The starting design is a 67-residue minibinder that lays its sixth strand alongside a strand of its target, an SH3 domain-containing protein from Caulobacteraceae. All structures and binding effects described here are computed predictions, not measurements.

Target sequence: MVRRLPVLIAVLLLAACGRGAEKAPDTPSGRPVPRWISIRSEPVSARAGPGFDYEVRFQYQARGLPVQVVEETRDWRKVCDPRGQTAWVHHTRTSGRRTAFNRGAEALPLRASPRDDAEVRALLAPQSIAGLDRCKDGWCRLEVDGQKGWVRQSAVFGGSEEPVCAFRPRRRLNAAPPAAG

Starting design: MKLEISYSDGDDSVSITIEEEPDGRYVIRDEDGNFELTVDSKDKKFKLTVRTKKGKEILLAGTIPSE

Predicted complex (target, then binder):
Amino acid sequence: MVRRLPVLIAVLLLAACGRGAEKAPDTPSGRPVPRWISIRSEPVSARAGPGFDYEVRFQYQARGLPVQVVEETRDWRKVCDPRGQTAWVHHTRTSGRRTAFNRGAEALPLRASPRDDAEVRALLAPQSIAGLDRCKDGWCRLEVDGQKGWVRQSAVFGGSEEPVCAFRPRRRLNAAPPAAG
Amino acid sequence: MKLEISYSDGDDSVSITIEEEPDGRYVIRDEDGNFELTVDSKDKKFKLTVRTKKGKEILLAGTIPSE
């Protein structure tokens, strides 16, 4: 007895695929603002505005330094750095790779699990950069010199999901509408 | 290149070696293996491993600032 049932399976698969479409952010890059990126090279000119004709205010000298994009044009990123400064950098001088920075005065313990009493696997020195894998439930997993471990999300620059500089963005992505009046 | 530094004060002594690796990294270690510091000036990184009196190893890693 040969019968035809495969059509129902195909319909179910199509219904599942329709759920994956997300609305892209309304930004020049198509990526969210704010977002975390890192400095790709050294030195990188940090400018007063989004163009080569704007004054260079200073240079970033640390490959891998985490910065938060707070505004952008097609080719330029306005970034907030660990010192709370903002400046414009060319997008080719940035990486989507996430990092974290210990701007505190003490060594930061990387723990075996996301708990305050977990064993310390390694320490990240002050003013030092580590790779950032992910953050969840107030903890971030970092990597330094092949060692992986958990730190409090609030203990590093680069881990916050909120804007970290005082600024007024033109429009927040996925934010609630402003209050009426 | 290898540089050795020694100090002795009665029954106490310490000996430290400084070696340059072929790739330009420097390794500083004590004679007894209680610490090792590796400095990578090209990548501006350091790593310090210390063995405590209780035998626990502690790893400290960081970045050497450019400024």

The binder's Leu59 and Ala61 form backbone hydrogen bonds with target Leu123, and Ala61 also pairs with target Ala125. Between them, binder Leu60 rests against those same nonpolar residues. Salt bridges link binder Lys44, Lys47 and Glu67 to target Glu42, Asp145 and Arg83, respectively. This design is the first baseline, and any candidate that improves on the baseline replaces it.

Is Ser8Thr/Thr63Ile predicted to be the better binder? No, it is predicted to be far worse. Binder Ser8 has no lasting target contact, while Thr63 hydrogen-bonds to target Ser128 and the backbone of target Ile129. Isoleucine lacks threonine's hydroxyl, but the candidate cannot be placed reliably on the target, and neither swap can be singled out.

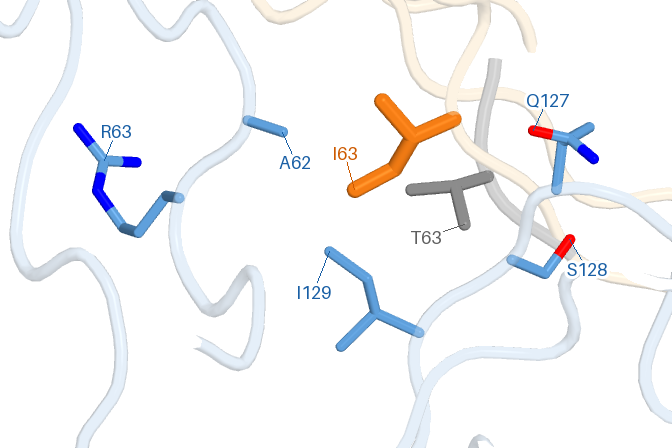
Thr63Ile near target Gln127, Ser128 and Ile129, with the old side chain gray, the new one orange and target residues blue. The close-ups each come from a single predicted structure, whose polar contacts are dashed; the discussion ignores those that don't recur across predictions.

Is Lys47Glu/Leu60Tyr/Glu67Lys expected to gain or lose affinity? It is expected to lose a great deal, and no dependable binding arrangement emerges. The charge reversals would turn attraction to target Asp145 and Arg83 into repulsion, and tyrosine may be too bulky for leucine's place against target Leu123 and Ala125. Any of these could contribute.

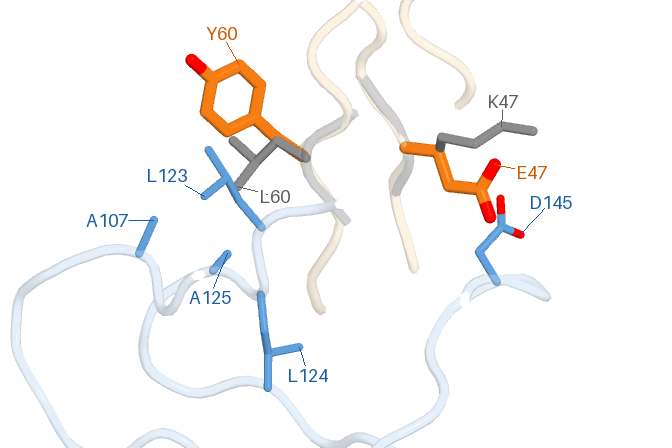
Leu60Tyr and Lys47Glu laid onto the baseline pose, near target Leu123, Ala125 and Asp145.

How is binding affected by Phe46Tyr/Ala61Asn? Very negatively, the prediction says, leaving the binder's position uncertain. In the baseline, binder Phe46 touches target Ala125 and binder Ala61 touches target Val144. Both swaps bring polar groups to nonpolar contacts, where they might shed water without finding a replacement partner.

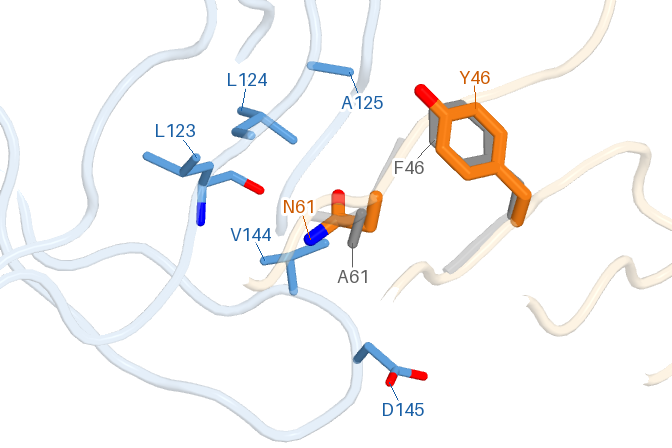
Ala61Asn and Phe46Tyr overlaid on the baseline pose, beside target Leu123, Ala125 and Val144.

Does Ala61Leu/Thr63Ile make a better binder? Yes, it is predicted to, and it becomes the baseline. Binder Leu61 keeps the backbone pairing and reaches beyond target Val144 to Ala122 and Gln147. Binder Ile63 retains a backbone hydrogen bond to target Ser128 and trades the bond to target Ile129 for a packing contact.

The binder also shifts: its Ile5 meets target Pro126, its Ser6 pairs with the backbone of target Ala107, and its Tyr7 meets target Pro109, although its Lys47 sits less snugly against target Asp145. Fuller nonpolar packing and a newly engaged first strand plausibly explain the gain. Thr63Ile also appears in the first candidate, so its company evidently matters.

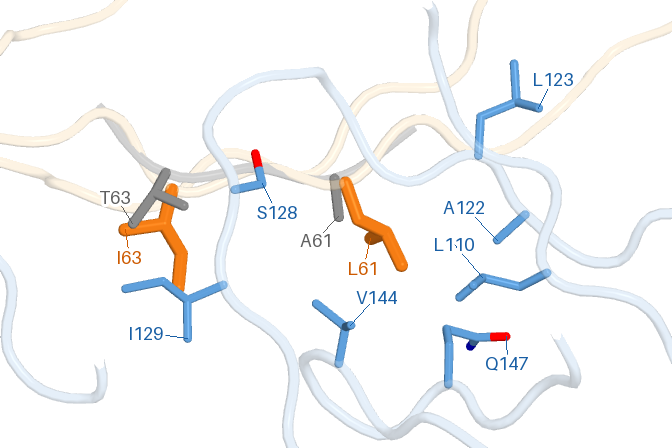
Ala61Leu and Thr63Ile with target Ala122, Ser128, Ile129, Val144 and Gln147.

Should we expect Ile28Val/Ser66Pro to gain or lose affinity? A large gain is predicted, and both swaps join the baseline. Binder Ser66, in a loop, only grazes target Gln61, whereas proline settles against it and may also stiffen the loop. Binder position 28 has no stable target contact before or after, though an effect through the fold is possible. The gain comes despite binder Phe46 and Leu59 loosening from target Ala125 and Ala122, respectively.

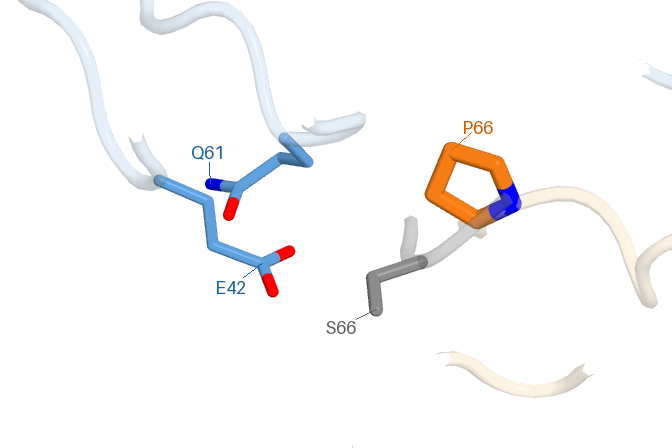
Ser66Pro beside target Glu42 and Gln61.

What does Tyr7Leu/Gly62Asp do to binding? It sharply weakens predicted binding, and no clear pose remains. Binder Tyr7 spans target Pro109 and Leu123, a reach that leucine may not match. Binder Gly62 just brushes target Ala125 and Ser128, and aspartate would add both bulk and charge there.

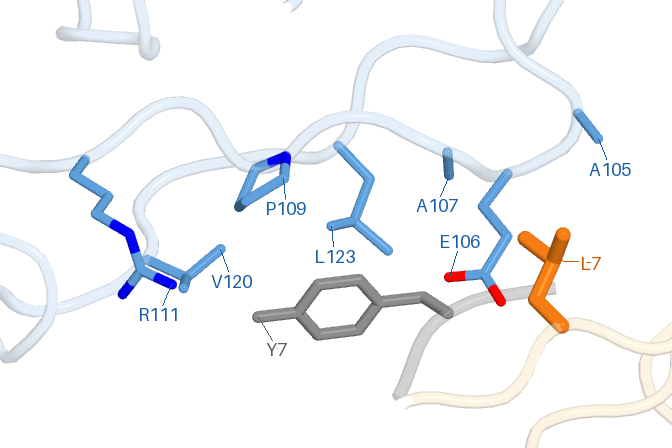
Tyr7Leu laid onto the baseline pose, near target Ala107, Pro109 and Leu123.

Is Ser6Asp/Lys47Ile predicted to beat the baseline? No, it comes out far worse. Binder Asp6 preserves the backbone bond to target Ala107, while binder Ile47 touches target Asp145 but cannot form lysine's salt bridge. Losing that attraction is a plausible cost, as is adding an acid in the vicinity of target Glu106.

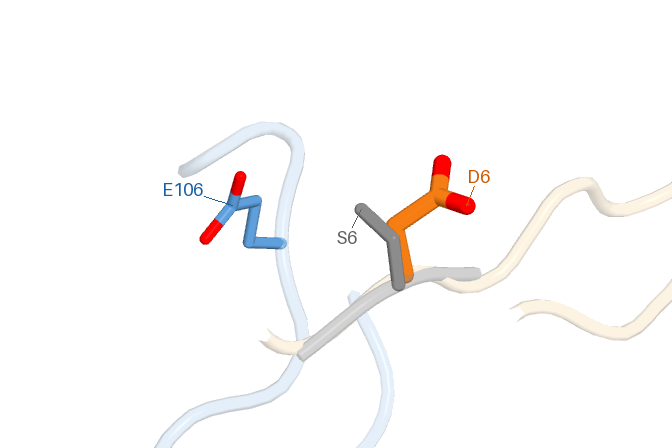
Ser6Asp with target Glu106.

Is Tyr7Glu/Val50Ile/Pro66Glu predicted to gain or lose affinity? A large loss is predicted, and the candidate's placement is unresolved. Glutamates replace the binder rings that lie against target Pro109, Leu123 and Gln61, and a flexible, charged chain seems a poor substitute for either ring. Binder Val50 has only a glancing contact with target Leu123, and its swap's share is unknown.

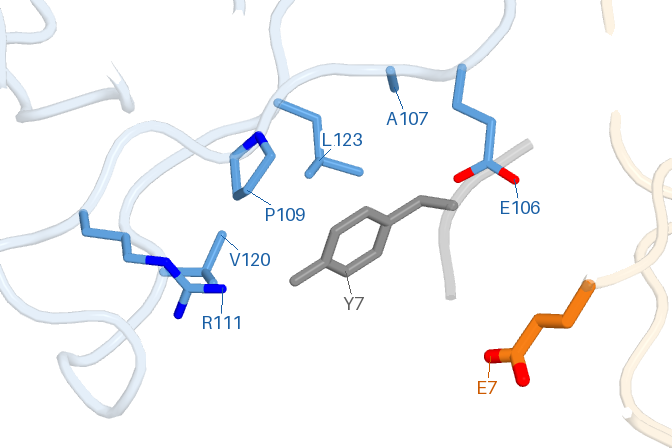
Tyr7Glu overlaid on the baseline pose, near target Pro109, Arg111 and Leu123.

How does binding respond to Leu59Met/Leu60Gln? Very poorly in the prediction, which offers no trustworthy complex. Binder Leu59 pairs with target Leu123 through its backbone, as methionine also could, and leans on target Gln147. Glutamine at binder position 60 is the stronger suspect, since it puts a polar amide where leucine covers target Leu123 and Ala125.

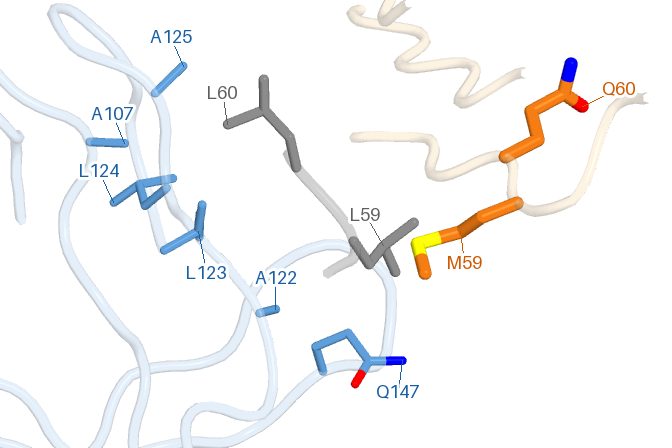
Leu59Met and Leu60Gln laid onto the baseline pose, with target Leu123, Ala125 and Gln147.

Is Leu59Phe/Leu61Lys the better binder here? No, it is predicted to be much worse. The binder adopts a different pose in which neither new residue holds a target contact, so their pairing with the strand containing target Leu123 is gone. Lysine's charge may be unwelcome against target Val144, even with target Asp145 nearby, or the phenylalanine may not fit.

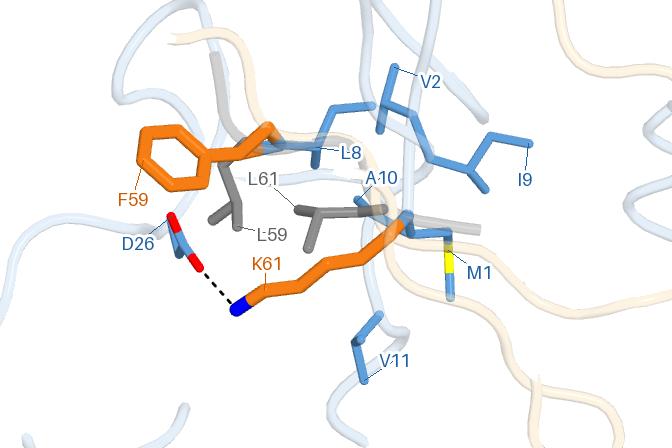
Leu61Lys and Leu59Phe, with the old binder laid onto the new pose, near target Met1, Val2, Leu8 and Ile9.

Is affinity expected to rise or fall with Tyr7Phe/Leu60Gln? It is expected to fall steeply, with no convincing fit to the target. Phenylalanine keeps the ring that meets target Pro109 and Leu123, dropping only a hydroxyl. Leu60Gln has now fared badly alongside two different mild swaps, which suggests that target Leu123 and Ala125 need a nonpolar partner.

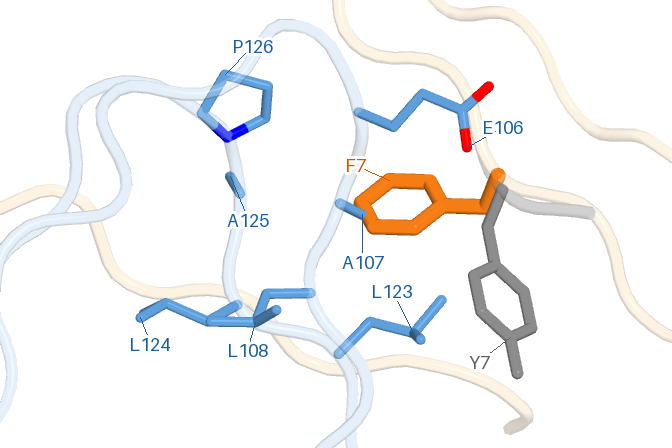
Tyr7Phe overlaid on the baseline pose, near target Ala107, Leu123 and Pro126.

How is binding affected by Ile58Val/Leu61Glu/Gly62Glu? It is predicted to suffer badly, and the pose becomes uncertain. Valine shortens a binder side chain that touches target Ala122 and Leu123. Binder Leu61 lies against target Val144, Asp145 and Gln147, so glutamates there and at the lightly engaged Gly62 could both spoil packing and repel the target's aspartate.

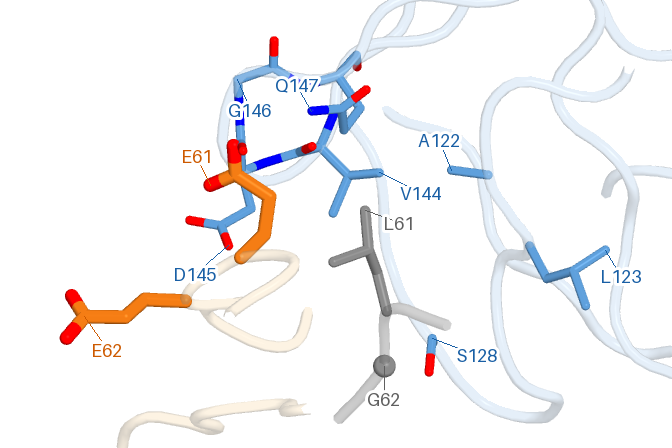
Leu61Glu and Gly62Glu laid onto the baseline pose, with target Ser128, Val144, Asp145 and Gln147.

Does Leu60Asn/Leu61Ala improve on the baseline? No, predicted binding is far weaker, without a reliable placement. Asparagine is shorter and more polar than the leucine covering target Leu123 and Ala125, while alanine gives up the reach toward target Gln147. Both can still form backbone hydrogen bonds, so that ability alone seems insufficient.

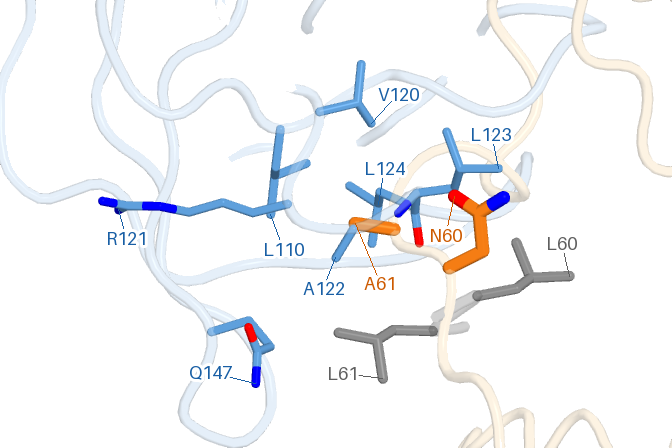
Leu61Ala and Leu60Asn overlaid on the baseline pose, near target Ala122, Leu123 and Gln147.

Is Glu4Pro/Glu57Lys/Ile58Tyr expected to gain or lose affinity? It is expected to gain, and all three swaps enter the baseline. Binder Tyr58 keeps isoleucine's contact with target Leu123 and exchanges target Ala122 for Val120, perhaps because a broad ring covers this nonpolar patch better. Binder position 4 still only skims target Ala105 and Pro126, and position 57 still has no persistent contact. Removing those glutamates could nevertheless help indirectly, so tyrosine cannot take sole credit.

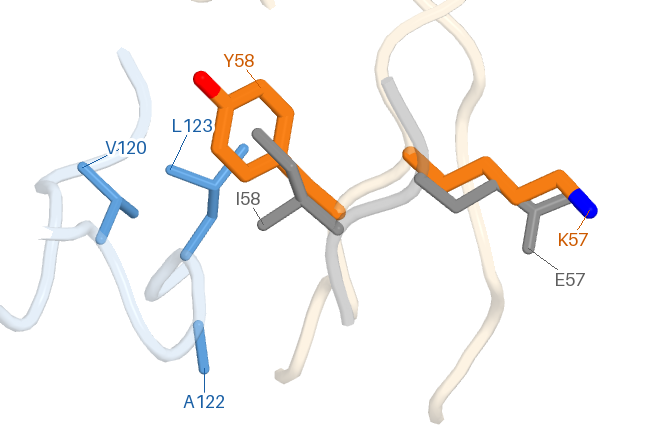
Ile58Tyr and Glu57Lys with target Val120, Ala122 and Leu123.

What happens to binding with Leu61Asp/Ile63Phe? It is predicted to weaken. The backbone bonds at both positions survive, binder Phe63 adds contact with target Ser128 and Ile129, and binder Lys47 nestles against target Asp145. However, binder Asp61 now puts a negative charge close to that same aspartate and no longer reaches target Gln147, which probably outweighs the additions.

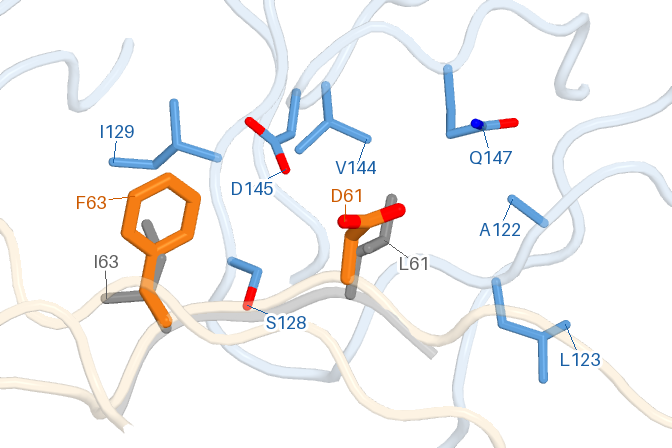
Leu61Asp and Ile63Phe with target Ser128, Ile129, Val144 and Asp145.

Is Leu59Met/Leu60Ile predicted to bind better? No, it is predicted to be comparable, so the baseline stays. Binder Met59 keeps the backbone bond to target Leu123 and the contact with target Gln147, while binder Ile60 still covers target Leu123 and Ala125. Methionine's acceptability here strengthens the inference that glutamine is the trouble in Leu59Met/Leu60Gln.

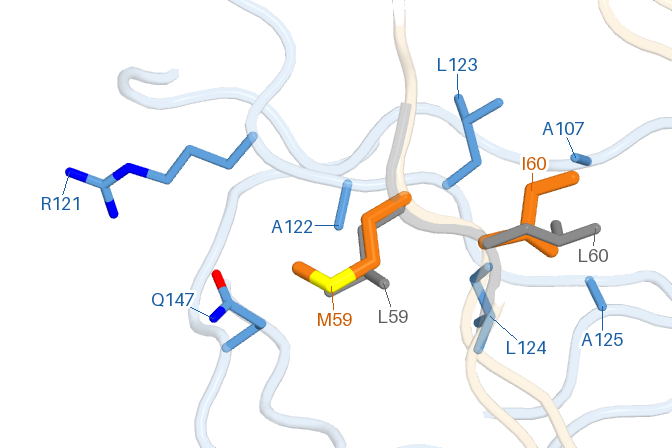
Leu59Met and Leu60Ile beside target Leu123, Ala125 and Gln147.

Is Phe46Arg/Leu61Ile predicted to gain or lose affinity? A large loss is expected. Binder Ile61 keeps the backbone pairing and touches target Ala122, Leu124, Val144, Asp145 and Gln147, while binder Arg46 loses phenylalanine's faint contact with target Ala125. Binder Gly62 gains a backbone bond to target Asp145, and binder Ile63 meets target Ala125.

Farther along, however, binder Ile63 loses its bond to target Ser128, and binder Pro65 and Pro66 leave target Gln127 and Gln61. Release of this tail may explain the result, though either swap could cause it. A residue can gain neighbors while the interface as a whole suffers.

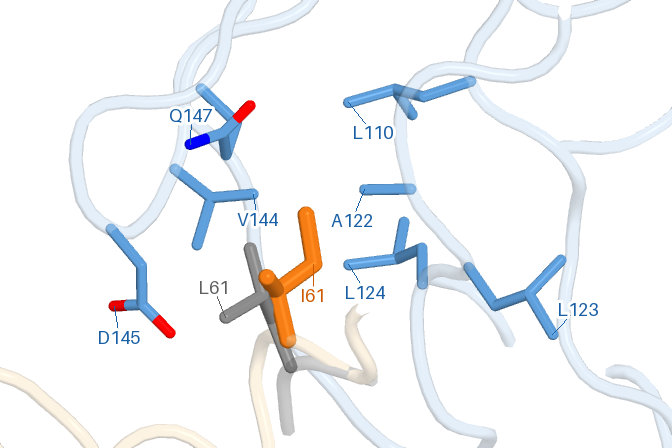
Leu61Ile among target Ala122, Leu124, Val144, Asp145 and Gln147.

The best design overall carries Glu4Pro/Ile28Val/Glu57Lys/Ile58Tyr/Ala61Leu/Thr63Ile/Ser66Pro. It is predicted to bind far better than the starting design, with a confidently modelled interface.

Final design: MKLPISYSDGDDSVSITIEEEPDGRYVVRDEDGNFELTVDSKDKKFKLTVRTKKGKKYLLLGIIPPE

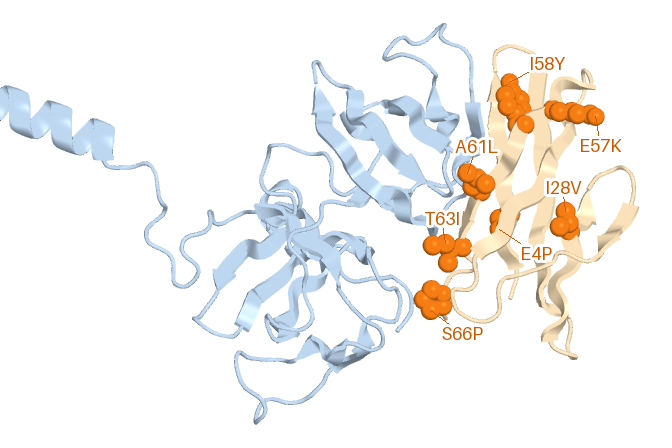
The final complex, with the target pale blue, the binder pale orange and side chains that differ from the start as orange spheres.

For this target, the predictions favor a binder strand whose positions 59 and 61 pair with the backbone at target Leu123 and Ala125, supported by nonpolar side chains. Binder position 60 suits leucine or isoleucine, position 59 accepts leucine or methionine, and position 61 does best with leucine against target Val144 and Gln147. Around that core, they favor tyrosines at binder positions 7 and 58 over target Pro109, Val120 and Leu123, and binder Ile5 against target Pro126. Backbone bonds from binder Ser6 and Ile63 to target Ala107 and Ser128 secure the flanks, and binder Pro65 and Pro66 rest on target Gln127 and Gln61.

The predictions disfavor candidates with polar side chains at binder positions 60 or 61, acids at 61 or 62, no aromatic ring at 7, no lysine at 47, or a tail that lifts away. Because every candidate combines swaps, these preferences remain inferences, best supported at positions 60 and 61.